Antibody edits at a loop-and-strand site on a cupin protein

An aspartate in a short loop of the target, a cupin domain-containing protein from a Spirochaetaceae bacterium, offers both its charged side chain and its backbone to the antibody Fv examined here. All structures are models, and every effect on binding comes from a computed interface score rather than an experiment.

Target sequence: MKSNEIPSFFTVHDLHSETLENGVQRGIFNAPGFQFLEYRFAPGAIFPVHSHEANEQMGLVLEGSIEMTIGDESRELSPGDYYYIPRGVPHGVKTLDKPVRVLDLFSPPREDLKR

Starting design: VH: EVQLQQSGPELVKPGASVKMSCKASGYTFTGFLMHWVKQKPGQGLEWIGYIKPKNGDTKYNEKFKGKATLTSDKSSSTAYMELSSLTSEDSAVYYCARRAGEAYWGQGTLVTVSA VL: DIVMTQSPATLSVTPGDRVSLSCRASQSVGMALHWYRQKSHESPRLLIKYATTLESGIPSRFSGSGSGSDFTLSINSVEPEDVGVYYCQNVSNLTGTFGSGTKLEIK

Backbone model:
Amino acid sequence: MKSNEIPSFFTVHDLHSETLENGVQRGIFNAPGFQFLEYRFAPGAIFPVHSHEANEQMGLVLEGSIEMTIGDESRELSPGDYYYIPRGVPHGVKTLDKPVRVLDLFSPPREDLKR
Amino acid sequence: EVQLQQSGPELVKPGASVKMSCKASGYTFTGFLMHWVKQKPGQGLEWIGYIKPKNGDTKYNEKFKGKATLTSDKSSSTAYMELSSLTSEDSAVYYCARRAGEAYWGQGTLVTVSA
Amino acid sequence: DIVMTQSPATLSVTPGDRVSLSCRASQSVGMALHWYRQKSHESPRLLIKYATTLESGIPSRFSGSGSGSDFTLSINSVEPEDVGVYYCQNVSNLTGTFGSGTKLEIK
């Protein structure tokens, strides 16, 4: 509801929420120095390899399990596991047999997601 | 200590196939992509492709699709490359390499295709 | 396909010289570029990852710069052990296409 002010208190359900073409749901929170996204994936979803040249990224698995590939490293991650992606490093995600929730943090905010 | 130990040299006839190995030790084999690289005598490096040992996913340089087949065996921590329909253009040293974290290269496998 | 073009093909230098090796991509690869040195009869060795990050154990006289489509490997003061062929590699989208190489020789 606030157009130019960042709320001190909020819930995930109040984040900007959108559905991507691959059926992935994305909530968006923007602050001046950082941005976080909450993703929800169906089982067996693939988020193709990509990179962010202007942003470093951290993430946290909240629910389910993912196969995360960062650069040439690959790991299966479970709830409570973190990952960090430096600027420009290619990465991709595959979900396994359960629905997935992931929190991603970007700094600085991605310009394409300031909304 | 990370090591990539490749199989010994191969002398083969045109039209045959050859399968070489790359045994990894000193790290978690399934946690990293394994790349393969060709180098003809006195020439530069050509990227062939990679395999993801965790699940068998591959990516190939278009030039090598149909020529090279990448596989791996998690239980023996070994990656394999098979070259088919050999010609003199396939005579080269072939390297396996781990590119992420610290980089490590195998010692190379010399393939000589001789009538 | 992204073509990686390296220049010069050969560079002859005196120990102590500052040198720069060029790598150009036919399309932007962002920061996804690695640099290697290969000495005669050896496997290649990674020097610089993601355009600017020095690999562990590589001397600080090596540095990388650039992004997008134009990249430079610099050696601040060349030493005799730096003789070899230097390759850039496009690693965008987890690919591995190499440039043609620059041979560094000592006069």

Antibody residues are marked HC (heavy chain) or LC (light chain), and numbering runs sequentially along each chain. The aspartate, target D72, forms a salt bridge with HC R99, a hydrogen bond with HC H35 and a backbone pairing with HC L33. The HC also meets charged residues on nearby target strands, while the LC covers target V49, V89 and P90. Each mutant is made from, and compared with, the working design, the best so far.

The first mutant combines HC T to N at position 30 (CDR-H1) with HC D to F at position 57 (CDR-H2). The threonine only grazes target S74, whereas the aspartate forms a salt bridge with target K94. The mutant ranks lower and is set aside. Its placement on the target is too uncertain to assign contacts. Losing the charge pair is a plausible cause, but the edits cannot be separated.

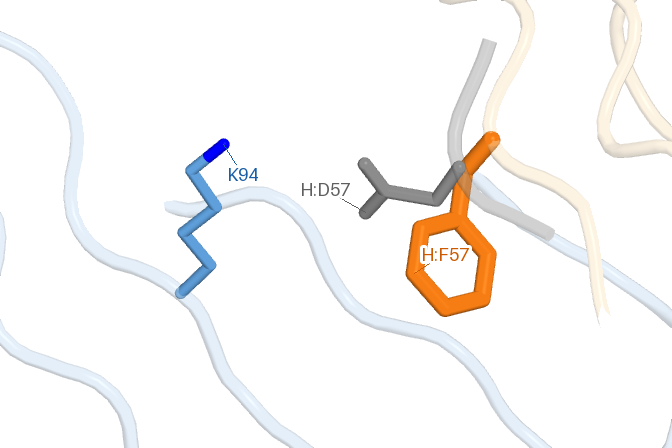
HC D to F at position 57 is shown near target K94, with the old side chain gray, the new one orange and target residues blue. In every panel, a dashed line is a polar contact in that particular model; only those that persist from model to model count as bonds in the text.

LC A to F at position 32 (CDR-L1) comes with LC Y to V at position 50 (CDR-L2). The alanine brushes target G88, and the tyrosine lies against target V89 and P90. A large predicted loss follows, and neither edit is kept. No reliable bound arrangement emerges, so the cause is conjectural: phenylalanine may crowd the target loop, and valine may be too short to cover it.

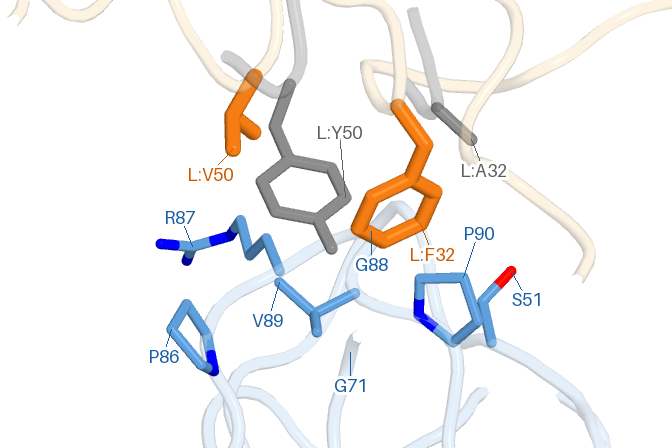
LC Y to V at position 50 and A to F at position 32 are overlaid on the earlier design's pose, near target G88, V89 and P90.

In CDR-L3, LC L to W at position 94 replaces a leucine that contacts target V49, G71 and P90. This mutant is predicted to bind more tightly and becomes the working design. The tryptophan spreads across target V49, T69, H91 and G92 and hydrogen-bonds to the backbone of target G71, while LC N93 gains contact with target V49. The indole probably suits this patch because it combines a broad nonpolar face with an NH donor.

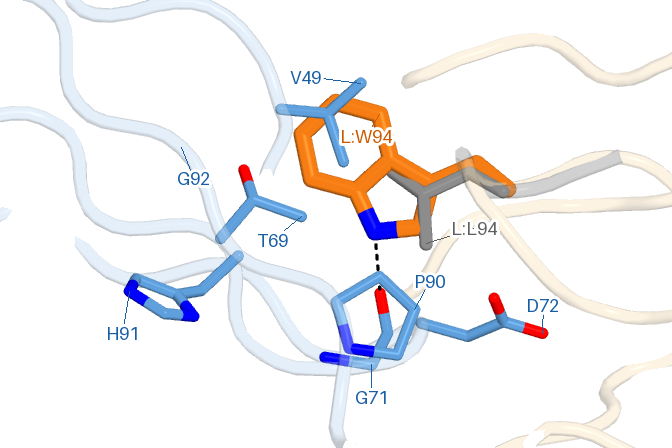
LC L to W at position 94 is shown among target V49, T69, G71, P90, H91 and G92.

LC S to Y at position 28 alters a CDR-L1 serine with no persistent target contact. The mutant is inferior by the score, so serine stays. The tyrosine reaches target E53, but HC K52 no longer rests against target T69, and HC D57 moves away from the like-charged target E67. These distant changes suggest a shift in the overall fit that costs more than the new contact returns.

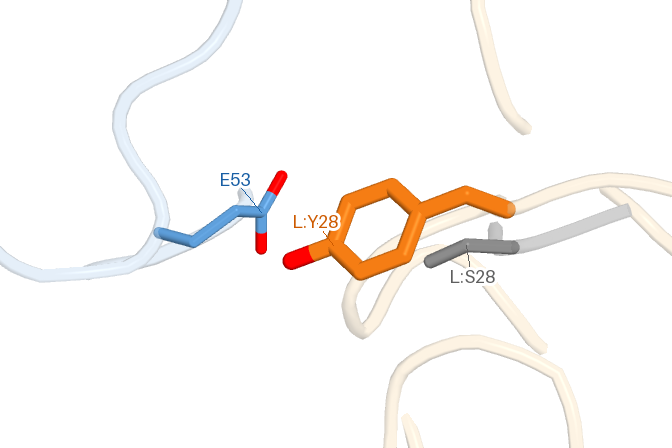
LC S to Y at position 28 is shown beside target E53.

HC F to Y at position 32 (CDR-H1) is paired with LC M to L at position 31 (CDR-L1). The phenylalanine rests against target E73, and the methionine has a backbone hydrogen bond to target E53. The result is a predicted gain, and both edits are carried forward. Tyrosine keeps the contact with target E73, while leucine now lies against target R87 and G88. A more polar ring beside a glutamate or better coverage of that loop could be responsible.

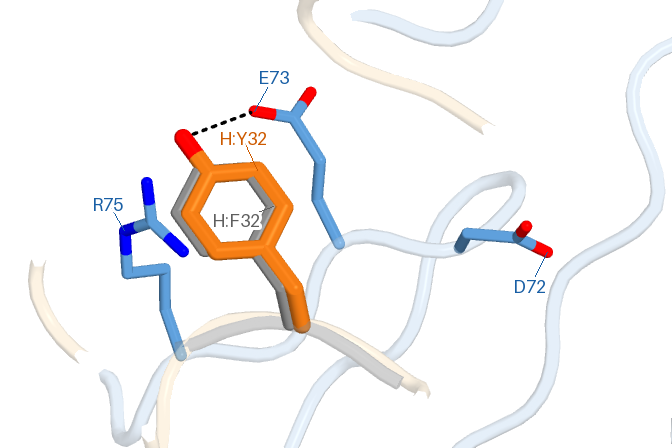
HC F to Y at position 32 is shown with target D72, E73 and R75.

The next mutant carries HC Y to F at position 32 and HC R to G at position 99 (CDR-H3). The tyrosine contacts target E73, and the arginine lies along target D72 and pairs with its charge. The combination ranks lower and is dropped. Phenylalanine still meets target E73, but glycine scarcely reaches target D72. The missing salt bridge likely outweighs a new backbone hydrogen bond from HC A100 to that aspartate and added LC contacts with target E53 and P90, although the lost hydroxyl may also matter.

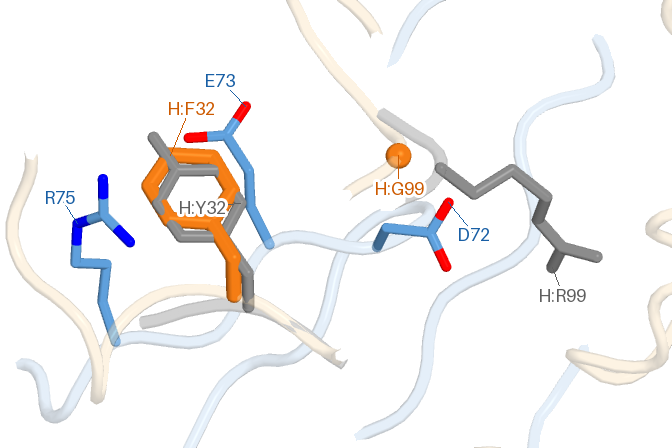
HC Y to F at position 32 and R to G at position 99 are shown with target D72, E73 and R75.

HC T to N at position 30 is now combined with HC Y to H at position 32. The old residues skim target S74 and lean on target E73, respectively. Binding is predicted to be weaker, and the working design stands. Both new residues keep the same partners, so the contacts do not explain the loss.

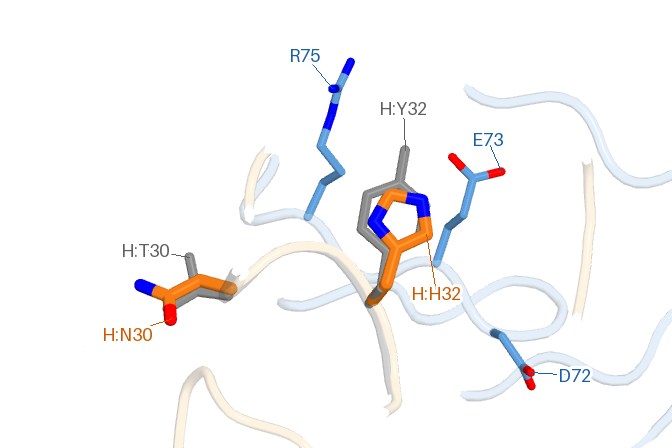
HC Y to H at position 32 and T to N at position 30 are shown near target D72, E73 and R75.

HC L to A at position 33 (CDR-H1) accompanies HC N to T at position 55 (CDR-H2). The leucine sits against target D72 and pairs with its backbone, and the asparagine hydrogen-bonds to target E67. This mutant is inferior by the score and is not retained. Alanine preserves both kinds of contact, and HC H35 closes in on the aspartate. Threonine hardly meets target E67, which also loses its salt bridge with HC K52. Thinner cover of target D72 or the loosened polar network could explain the result.

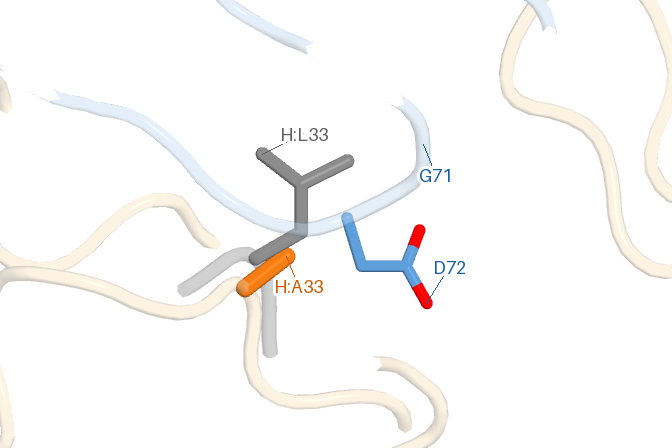
HC L to A at position 33 is shown beside target G71 and D72.

HC Y to I at position 32 and LC Y to F at position 50 replace tyrosines that contact target E73 and target V89 and P90, respectively. The pair gives a predicted loss, and both tyrosines stay. Phenylalanine maintains the LC contacts, but isoleucine only brushes target D72 and E73, and the bridge between HC K52 and target E67 disappears. This points toward the missing HC ring, without excluding a role for the LC hydroxyl.

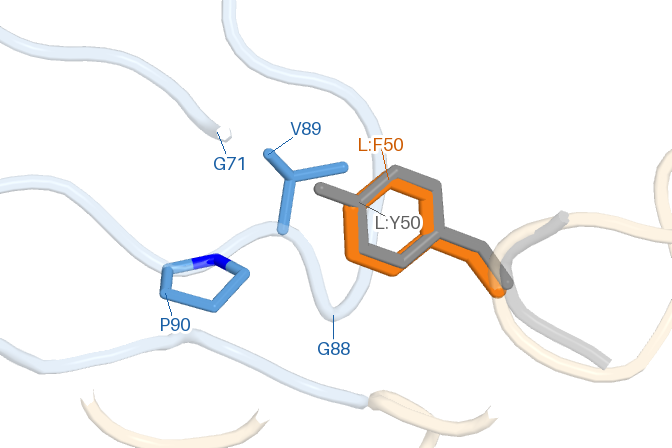
LC Y to F at position 50 is shown with target G88, V89 and P90.

HC N to S at position 55 is tested with HC G to K at position 101 (CDR-H3). The asparagine hydrogen-bonds to target E67, while the glycine has no stable partner. The mutant is superior by the score, and both edits enter the working design. Lysine lies along target E73 and forms a salt bridge with it, and LC W94 settles against target G71. Serine makes no lasting contact, and HC K52 loses its bridge to target E67. The new charge pair plausibly outweighs those losses, though neither edit is tested alone.

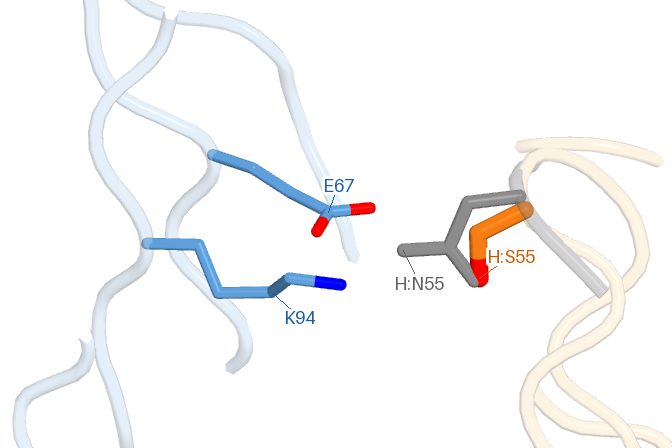
HC N to S at position 55 is shown near target E67 and K94.

LC E to I at position 55 (CDR-L2) comes with LC N to D at position 93 (CDR-L3). The glutamate does not consistently meet the target, and the asparagine touches target V49. The ranking is essentially unchanged, and the edits are not adopted. Isoleucine remains unengaged and aspartate keeps the contact with target V49, which may explain the tolerance, even though HC K101 fits less closely against target E73.

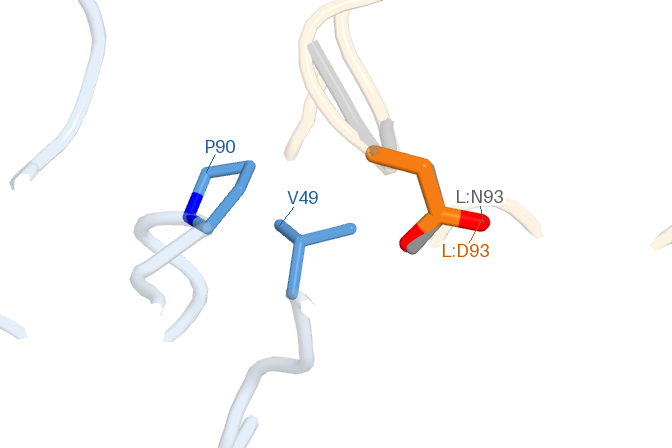
LC N to D at position 93 is shown with target V49 and P90.

HC Y to K at position 32 is joined by HC R to V at position 99. In the working design, the tyrosine contacts target E73 and now hydrogen-bonds to target R75, and the arginine bridges to target D72. The mutant is predicted to bind more weakly and is discarded. Lysine forms a salt bridge with target E73, and HC K52 regains its bridge to target E67, but valine falls almost out of reach of target D72. Hydrogen bonds from HC G31 to target R75 and from LC W94 to target G71 also vanish. Charge pairs elsewhere apparently cannot replace the arrangement around the aspartate.

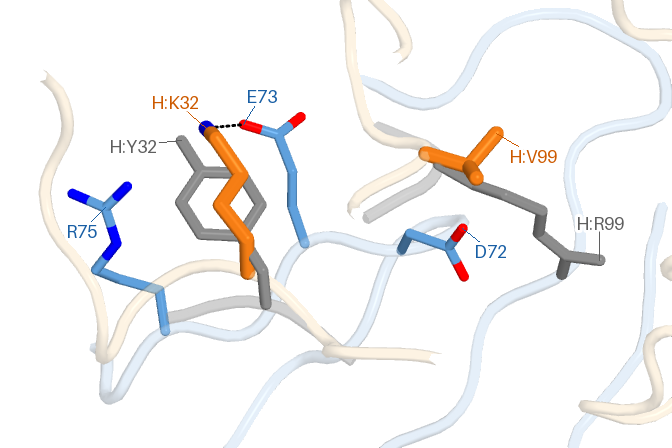
HC Y to K at position 32 and R to V at position 99 are shown with target D72, E73 and R75.

HC K to N at position 54 (CDR-H2) replaces a lysine that forms a salt bridge with target E76. Predicted binding is about the same, and lysine is kept. Asparagine hydrogen-bonds to target E67 instead, so either the interactions are of similar value or neither contributes much.

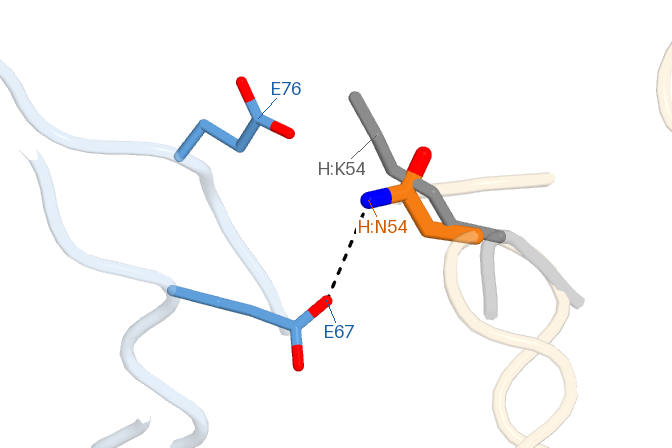
HC K to N at position 54 is shown with target E67 and E76.

HC G to H at position 31 (CDR-H1) is combined with LC Y to K at position 50. The glycine's backbone hydrogen-bonds to target S74 and R75, and the tyrosine covers target V89 and P90. This mutant ranks far lower and is rejected. Histidine retains the backbone bonds and adds polar and surface contact with target R75, whereas lysine only grazes target V89. A flexible, charged side chain at a nonpolar patch is the likelier problem, although histidine may carry a cost of its own.

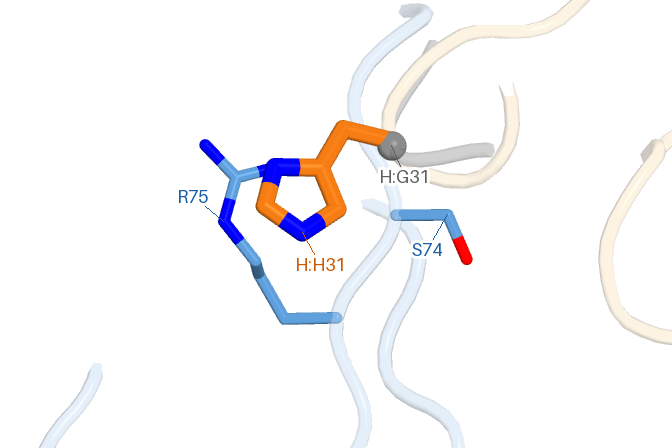
HC G to H at position 31 is shown beside target S74 and R75.

LC Y to L at position 50 changes only the tyrosine lying over target V89 and P90. The outcome is a predicted loss, so tyrosine remains. Leucine makes marginal contact with target G88 and V89, and LC W94 sits less closely against target G71. Hydrophobicity alone seems insufficient here, and the reach and flat face of a ring probably matter.

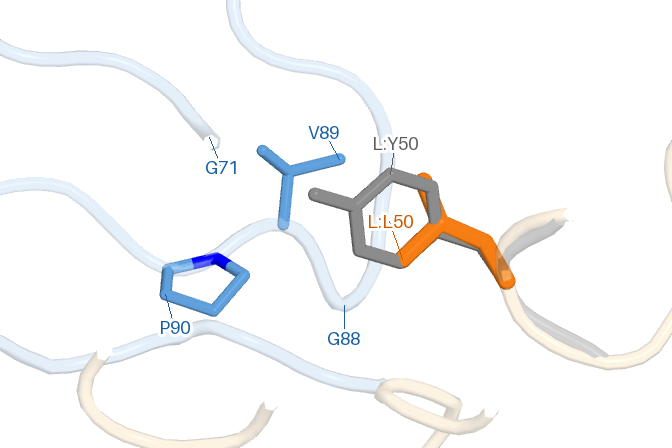
LC Y to L at position 50 is shown with target G71, G88, V89 and P90.

LC G to D at position 30 (CDR-L1) replaces a glycine whose backbone hydrogen-bonds to target E53. The mutant ranks lower, and glycine is retained. The aspartate presses against that glutamate, and LC W94 again eases away from target G71. Repulsion between the neighbouring carboxylates is the likely cause.

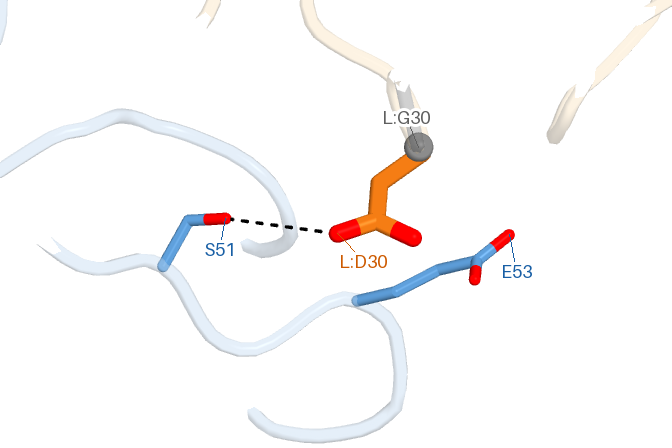
LC G to D at position 30 is shown near target S51 and E53.

The best design overall carries HC F to Y at position 32, N to S at position 55 and G to K at position 101, together with LC M to L at position 31 and L to W at position 94. It ranks far higher than the start, and its interface is predicted with confidence.

Final design: VH: EVQLQQSGPELVKPGASVKMSCKASGYTFTGYLMHWVKQKPGQGLEWIGYIKPKSGDTKYNEKFKGKATLTSDKSSSTAYMELSSLTSEDSAVYYCARRAKEAYWGQGTLVTVSA VL: DIVMTQSPATLSVTPGDRVSLSCRASQSVGLALHWYRQKSHESPRLLIKYATTLESGIPSRFSGSGSGSDFTLSINSVEPEDVGVYYCQNVSNWTGTFGSGTKLEIK

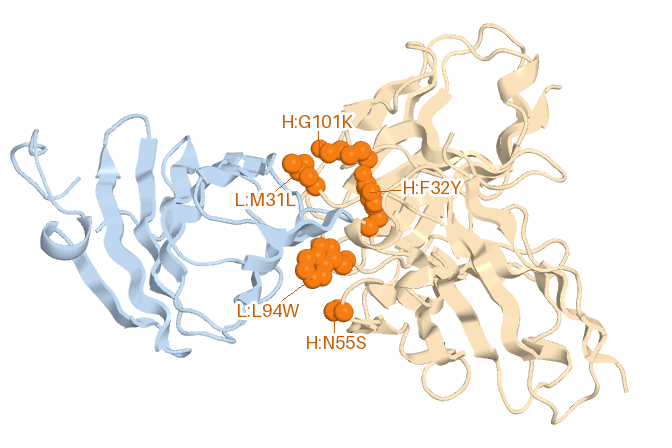
The final complex is shown with the target pale blue, the binder pale orange and side chains that differ from the start as orange spheres.

The predictions favor positive charge facing target D72 and E73, supplied by HC R99 and K101, with HC Y32 alongside, although the evidence for each comes from paired edits. HC H35 and the backbones of HC G31 and L33 add hydrogen bonds to this stretch. On the less polar side, they favor broad aromatic side chains: LC W94 over target V49, T69, H91 and G92, with hydrogen bonding to the target backbone, and LC Y50 over target V89 and P90. Single edits support both choices, and LC L31 extends the coverage to target R87 and G88. HC positions 54 and 55 and LC positions 55 and 93 appear more tolerant. The predictions disfavor mutants that remove HC R99, replace the ring at LC position 50, or put aspartate at LC position 30 or tyrosine at LC position 28, both beside target E53.